Biochemist: The target is a bacterial HicB family antitoxin from a type II toxin-antitoxin system, possibly just one domain, and the binder is a nanobody.

Target sequence: MIKIEIYHDGEFYCARCIDDLDIFSQGKTLDEVVKNIKEAIILYFEDEPSDLAGFDRNPSIFSMMDLGEVHV

Starting nanobody: DVQLVESGGGLVQPGGSLRLSCAASGRTVSRDIMGWFRQAPGKAREFVVAIYLNGNTLDAVSLEGRFTISRDNAKNTVYLQINSLRPEDTAVYYCASFEYPYSVNPRDPDTVDYWGQGTLVTVSS

The predicted pose of the binder on its target:
Amino acid sequence: MIKIEIYHDGEFYCARCIDDLDIFSQGKTLDEVVKNIKEAIILYFEDEPSDLAGFDRNPSIFSMMDLGEVHV
Amino acid sequence: DVQLVESGGGLVQPGGSLRLSCAASGRTVSRDIMGWFRQAPGKAREFVVAIYLNGNTLDAVSLEGRFTISRDNAKNTVYLQINSLRPEDTAVYYCASFEYPYSVNPRDPDTVDYWGQGTLVTVSS
């Protein structure tokens, strides 16, 4: 399982791997950043196939997003 | 021996439009994140636009959607369409290539792997 943090930096949505994998992407919308981070993961394991060998099967993705505060 | 060659710069009037080209060799534009930066006189080089391998784009919010990146894979070329030109758009425009698309922030000029030589756009006042 690959753990991804999604956040908005004031301009774009950003996604980064929380684990020890150097994976990062961005998008104008949440849909676009999800597509972009999945592409980045694929490209990462093309370059670093030894890191994929640590998975029994194709890696799944878990993501968290900080939505900030809600004031009522 | 990667080379990015920009062209299409020149003198334009405010409110006009211009299309810049960036012809690449030694790299395939469909395999990199490609982008455009600009540098006005006396200013730092700043992010304009980028395009991801899947065709999704980023464009600097401060530029109000006036700048559009596109890609022609058959010609190994990226373009910058600039609309509604303003005098503050006067700058040298640089094509940029990011060969590790999974780990870079294409808004950060320090992460660029290859730069073009630049093409000057001058918007008359």
């Amino acid at each position: 399982m690959i753990k991804i943090e999604i956040y908005h930096d004031g301009e774009f949505y950003c996604a980064r791997c929380i684990d020890d994998l150097d994976i990062f992407s961005q998008g104008k919308t949440l849909d676009e950043v999800v597509k972009n981070i999945k592409e980045a993961i694929i490209l990462y394991f093309e370059d670093e196939p030894s890191d994929l060998a640590g998975f029994d099967r194709n890696p799944s993705i878990f993501s968290m997003m900080d939505l900030g505060e809600v004031h009522v | 021996d990667v080379q990015l060659v920009e062209s299409g710069g020149g003198l334009v009037q405010p409110g006009g439009s211009l299309r810049l080209s960036c012809a690449a060799s030694g790299r395939t534009v469909s395999r990199d994140i490609m982008g455009w930066f600009r540098q006005a006189p006396g200013k730092a080089r700043e992010f304009v636009v980028a395009i991801y391998l899947n065709g999704n784009t980023l464009d600097a919010v401060s530029l109000e959607g006036r700048f559009t990146i596109s890609r022609d894979n058959a010609k190994n070329t990226v373009y910058l369409q600039i609309n509604s030109l303003r005098p503050e758009d006067t700058a040298v425009y640089y094509c940029a290539s990011f060969e590790y698309p999974y780990s870079v922030n294409p808004r950060d000029p320090d992460t660029v792997d290859y730069w073009g030589q630049g093409t000057l756009v001058t918007v008359s006042s």

Where does it sit?

Structural biologist: On strand residues F24 to G27, a helical face from E32 to D47, and loops carrying D9, E11, F12, D22 and K28. Numbering is sequential along each chain, not an antibody scheme. All structures and binding effects here are predictions, not experimental results.

Biochemist: What happens with the binder replacements L to T at position 53 and S to R at position 103?

Structural biologist: The modelled interaction is essentially unchanged. In CDR2, position 53 trades packing on the target's L43 for a hydrogen bond to its E39. In CDR3, R103 still touches the target's D22 and adds a salt bridge. These polar contacts bring no net gain, so the start remains the parent sequence.

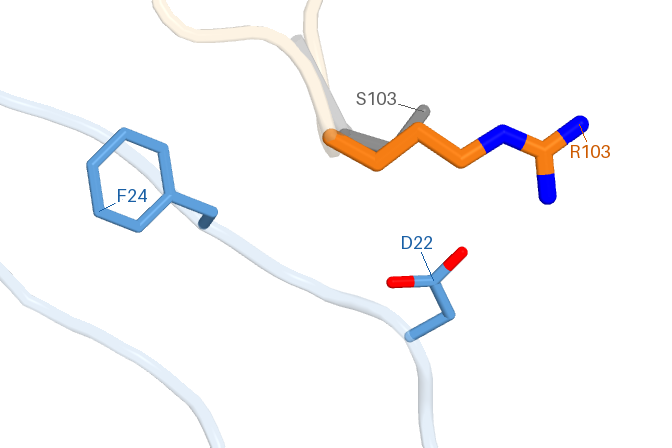
S to R at position 103 near the target's D22 and F24, with the old side chain gray, the new one orange and target residues blue. In every panel, a dashed line is a polar contact in that particular model; the discussion ignores those that don't recur across predictions.

Biochemist: And Y to L at position 52, P to R at position 101 and V to P at position 104?

Structural biologist: That variant falls far behind in the prediction, with no reliable pose. The binder's Y52 normally hydrogen-bonds to the target's Q26 backbone and rests on N36, P101 lies against the target's L43, and V104 only grazes its F24. Any of the replacements could be responsible.

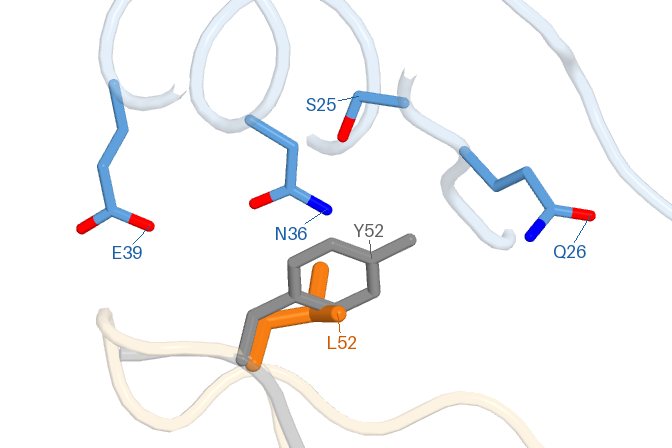
Y to L at position 52, overlaid on the parent pose, with the target's S25, Q26, N36 and E39.

Biochemist: What about L to I at position 53, N to D at position 56 and R to S at position 107?

Structural biologist: It underperforms in silico. Position 53 moves from the target's L43 to E39. Position 56 loses its hydrogen bond to the target's N36 and pairs with K35, but brings negative charge near E32. S107 still touches the target's F12 and Q26, yet lacks arginine's salt bridges to D9 and E11. Both charge changes plausibly cost something.

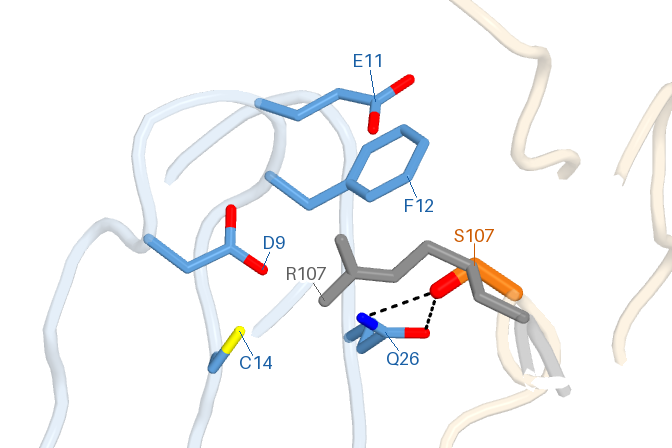
R to S at position 107 with the target's D9, E11, F12 and Q26.

Biochemist: Take Y to R at position 52 with V to P at position 104.

Structural biologist: The modelled interaction gets much weaker, and no placement is convincing. This again removes the ring lying on the target's N36 and adds a proline that could constrain CDR3, so the two effects remain entangled.

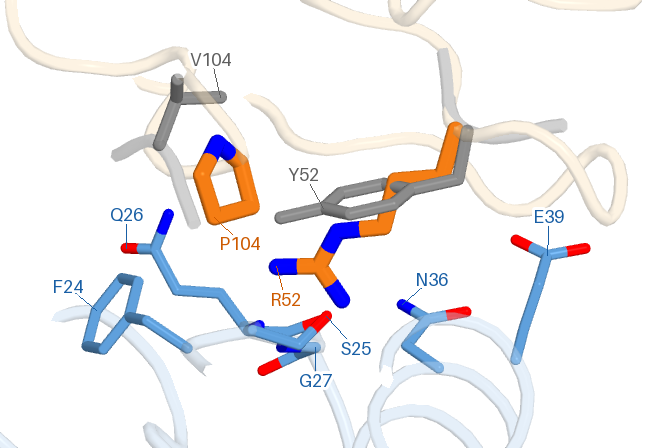
Y to R at position 52 and V to P at position 104, overlaid on the parent pose, near the target's F24, Q26 and N36.

Biochemist: How about L to T at position 58, D to E at position 59 and S to F at position 103?

Structural biologist: It comes out far behind in the prediction, without a trustworthy pose. In the parent sequence, L58 covers the target's F12, Q26 and G27, D59 pairs with its K28, and S103 touches its D22. Smaller, more polar threonine may cover that patch poorly, though it isn't tested alone.

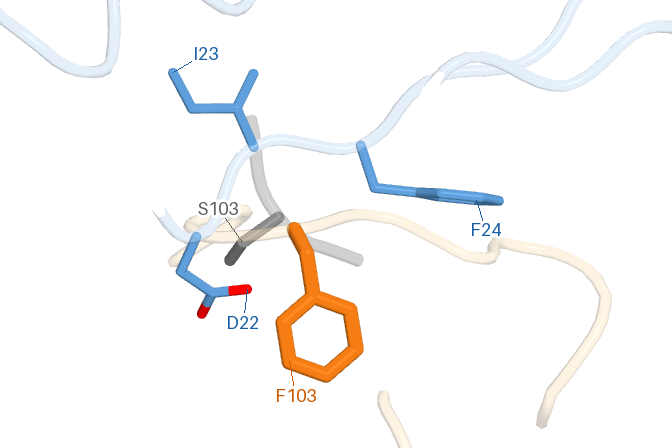
S to F at position 103, overlaid on the parent pose, beside the target's D22, I23 and F24.

Biochemist: And Y to F at position 102 with N to Y at position 105?

Structural biologist: The variant underperforms badly in silico, and its placement is uncertain. The binder's Y102 makes a backbone-to-backbone hydrogen bond with the target's F24, nestles against A40, L43, Y44 and D47, and hydrogen-bonds to D47. Phenylalanine lacks the hydroxyl for that last bond. Meanwhile, tyrosine may be too bulky where the binder's N105 touches the target's F24 and bonds to Q26.

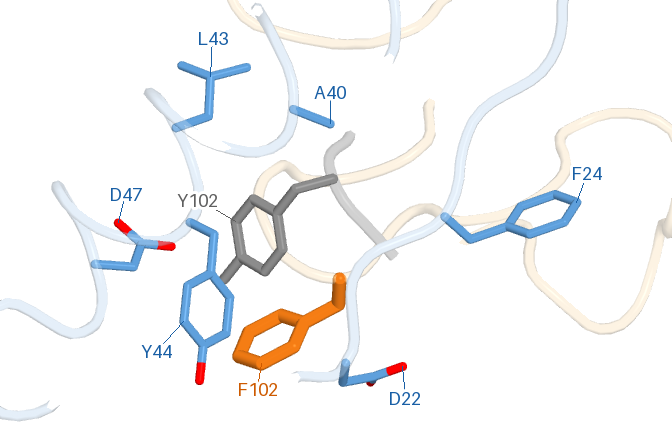
Y to F at position 102, overlaid on the parent pose, among the target's F24, A40, L43, Y44 and D47.

Biochemist: What of N to D at position 54, L to I at position 58 and R to L at position 107?

Structural biologist: The modelled interaction weakens sharply, leaving no dependable pose. The binder's N54 ordinarily bonds to the target's N36 and, through backbone, E39. This variant puts an acid there, reshapes the side chain covering the target's F12, and removes the charge facing D9 and E11. Each could contribute.

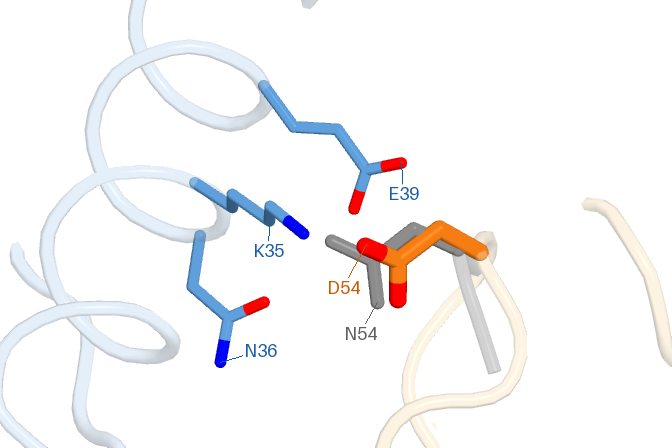
N to D at position 54, overlaid on the parent pose, with the target's K35, N36 and E39.

Biochemist: Consider T to D at position 28, Y to W at position 52 and N to T at position 56.

Structural biologist: This comes out ahead in the prediction and becomes the parent sequence. W52 swaps the bond to the target's Q26 backbone for one to S25, and lies on both Q26 and N36. T56 keeps the contacts with the target's E32 and N36 and adds K35. Position 28, in CDR1, makes no lasting contact. Elsewhere, the binder's N54 gains a bond to E39, L58 reaches K28 and V61 reaches F12, while D59 loses its salt bridge. The larger ring may fit between strand and helix better, but the replacements share the credit.

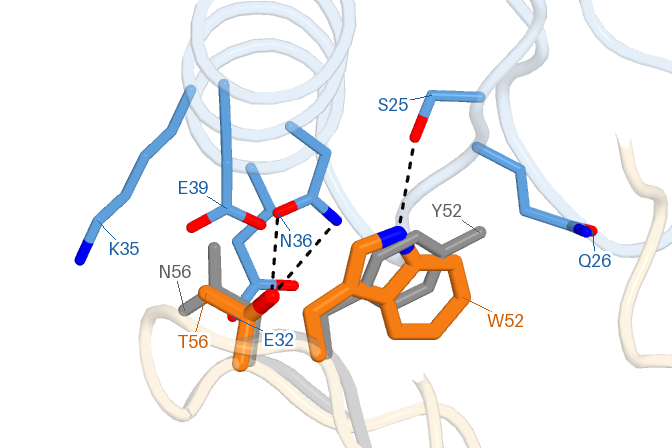
Y to W at position 52 and N to T at position 56 with the target's S25, Q26, E32, K35 and N36.

Biochemist: And V to F at position 29 with S to M at position 103?

Structural biologist: It outperforms the parent sequence in silico and takes its place. Position 29 has no steady target contact either way, and M103 only brushes the target's D22, which serine packed against, and F24. However, the binder's R31 now lies on the target's L43 and forms salt bridges with E46 and D47. The benefit may be indirect, through loop positioning.

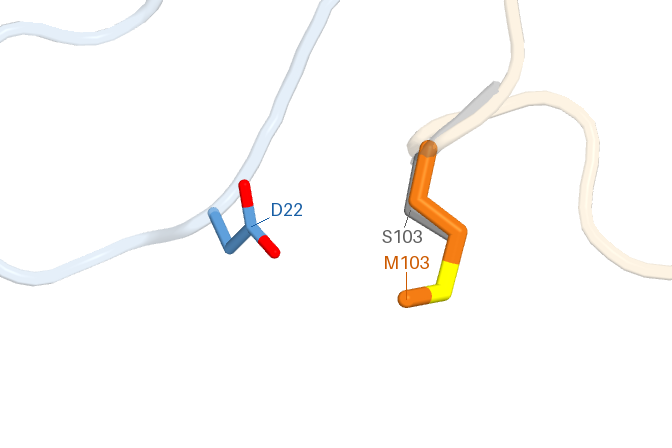
S to M at position 103 beside the target's D22.

Biochemist: What does L to K at position 53 do?

Structural biologist: The modelled interaction gets stronger, so lysine is carried forward. Leucine by now rests on the target's E39, and lysine does the same without a salt bridge. The contacts don't explain the gain, although positive charge plausibly suits this acidic helix.

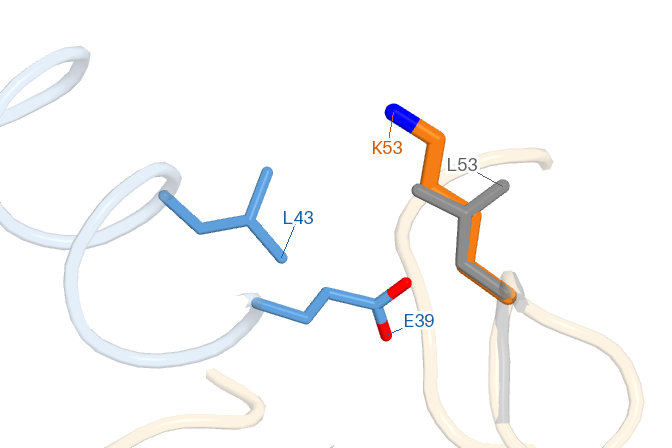
L to K at position 53 near the target's E39 and L43.

Biochemist: Take L to Y at position 58, Y to F at position 102 and N to S at position 105.

Structural biologist: That lands far behind in the prediction, with no credible pose. It alters the leucine covering the target's F12 and Q26 to K28, removes the hydroxyl facing D47, and shortens the side chain on F24.

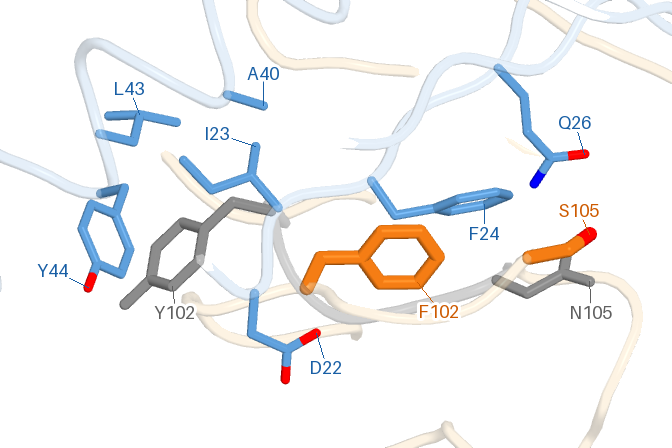
Y to F at position 102 and N to S at position 105, overlaid on the parent pose, near the target's F24, Q26, L43 and Y44.

Biochemist: And just L to Y at position 58 with N to S at position 105?

Structural biologist: It also underperforms heavily in silico, so this pair does harm even with the binder's Y102 intact. Y58 still touches the target's F12 and K28 and now hydrogen-bonds to Q26, but no longer packs on Q26 or G27. S105 keeps its Q26 bond but leaves F24. The binder's W52 also loses S25 and Q26, suggesting a disturbed fit along the strand.

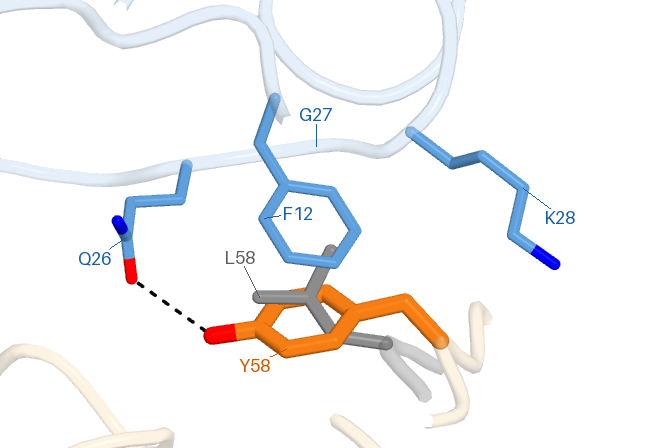
L to Y at position 58 with the target's F12, Q26, G27 and K28.

Biochemist: What about N to D at position 54 alone?

Structural biologist: The modelled interaction gets far weaker. Aspartate gains a salt bridge to the target's K35 but loses asparagine's hydrogen bonds to N36 and E39. The binder's R31, W52 and T56 also lose polar contacts. Aspartate's side chain cannot donate hydrogen bonds and probably repels E39, which the new bridge apparently cannot offset.

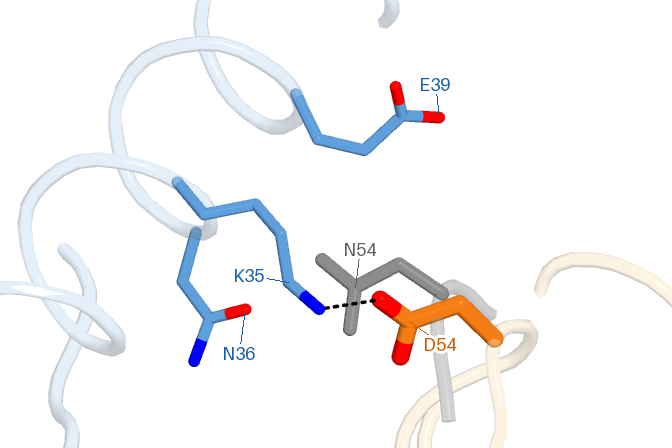
N to D at position 54 with the target's K35, N36 and E39.

Biochemist: How do L to I at position 58, Y to P at position 102 and P to S at position 106 fare?

Structural biologist: They come out far behind in the prediction, with no settled pose. Proline lacks both tyrosine's ring and a backbone NH, so it could disrupt the helix packing and the pairing with the target's F24. The binder's P106 only skims the target's Q26, but may shape CDR3, and isoleucine could sit differently on the target's F12.

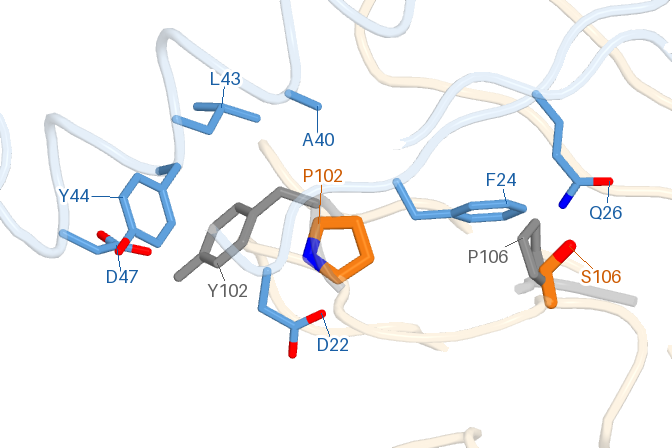
Y to P at position 102 and P to S at position 106, overlaid on the parent pose, near the target's F24, Q26, Y44 and D47.

Biochemist: And N to T at position 54 with Y to E at position 100?

Structural biologist: The variant underperforms severely in silico and cannot be placed reliably. Threonine may not reproduce asparagine's bonds to the target's N36 and E39. The binder's Y100 hardly touches the target's D47, but glutamate would bring like charge nearby.

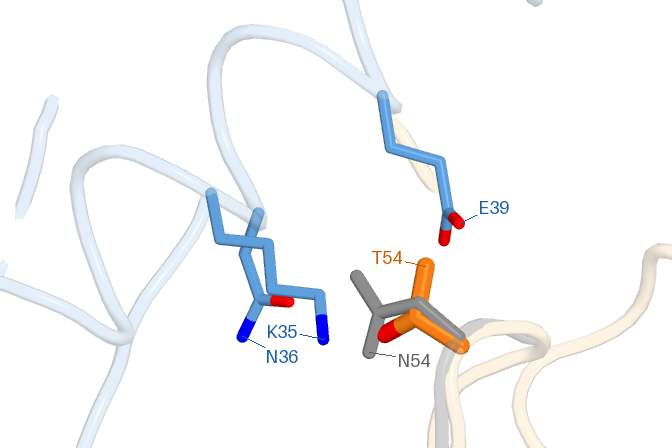
N to T at position 54, overlaid on the parent pose, with the target's K35, N36 and E39.

Biochemist: What about T to Q at position 56, Y to I at position 102 and P to L at position 106?

Structural biologist: The modelled interaction is much weaker, with the pose again in doubt. Isoleucine offers neither a ring for the target's helix nor a hydroxyl for D47. The changes at position 56, which bonds to the target's N36, and at position 106 may also matter.

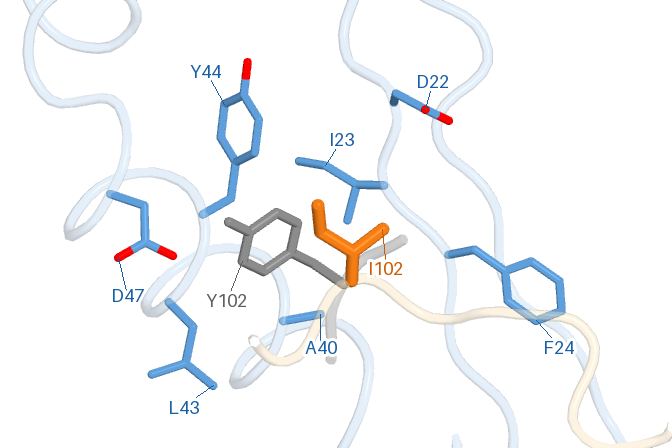
Y to I at position 102, overlaid on the parent pose, among the target's F24, A40, L43, Y44 and D47.

Biochemist: And Y to G at position 102 with N to Y at position 105?

Structural biologist: It falls far behind in the prediction, and the pose shifts. G102 loses the helix contacts and backbone pairing, merely grazing the target's D22 and F24. Y105 stays on the target's F24 but loses the Q26 bond. The binder's N54, L58 and V61 shed contacts too, consistent with a lost anchor.

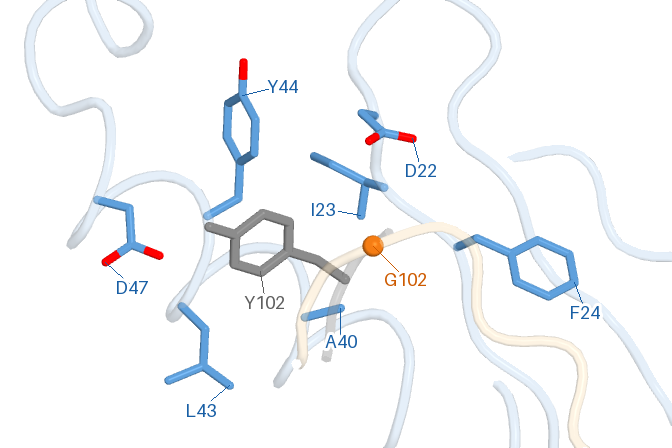
Y to G at position 102 with the target's D22, F24, L43, Y44 and D47.

Biochemist: Which design is best overall?

Structural biologist: The one carrying D28, F29, W52, K53, T56 and M103. It comes out far ahead of the start in the prediction, with a confidently modelled interface that includes the salt bridge from its D59 to the target's K28.

Final nanobody: DVQLVESGGGLVQPGGSLRLSCAASGRDFSRDIMGWFRQAPGKAREFVVAIWKNGTTLDAVSLEGRFTISRDNAKNTVYLQINSLRPEDTAVYYCASFEYPYMVNPRDPDTVDYWGQGTLVTVSS

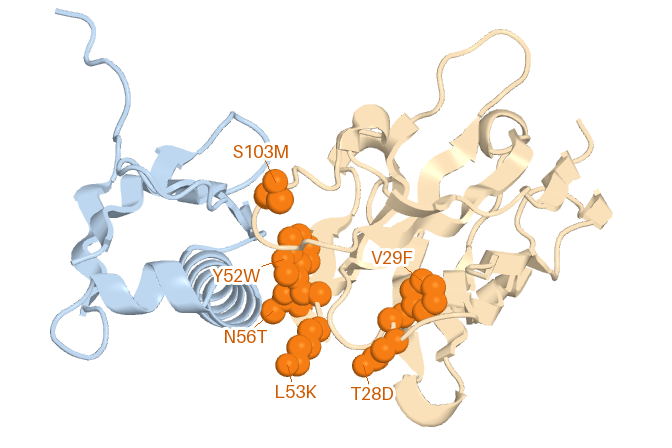
The final complex, with the target pale blue, the binder pale orange and side chains that differ from the start as orange spheres.

Biochemist: So what does this target want from a binder?

Structural biologist: The predictions favor tyrosine at binder position 102, pairing with the target's F24 and reaching D47, and leucine at 58 over its F12 and neighbouring strand. They favor W52 between strand and helix, and neutral hydrogen-bonding side chains in N54, T56 and N105, facing the target's N36, E39 and Q26. Positive charge suits the acidic surroundings: K53 by the target's E39, R31 by E46 and D47, and R107 by D9 and E11.

Avoid aspartate at binder position 54, and be wary of acids at 56 and 100, proline at 104, or replacing Y102, L58, N105 or R107. Only the replacements to K53 and D54 are tested alone, so the other preferences are less certain.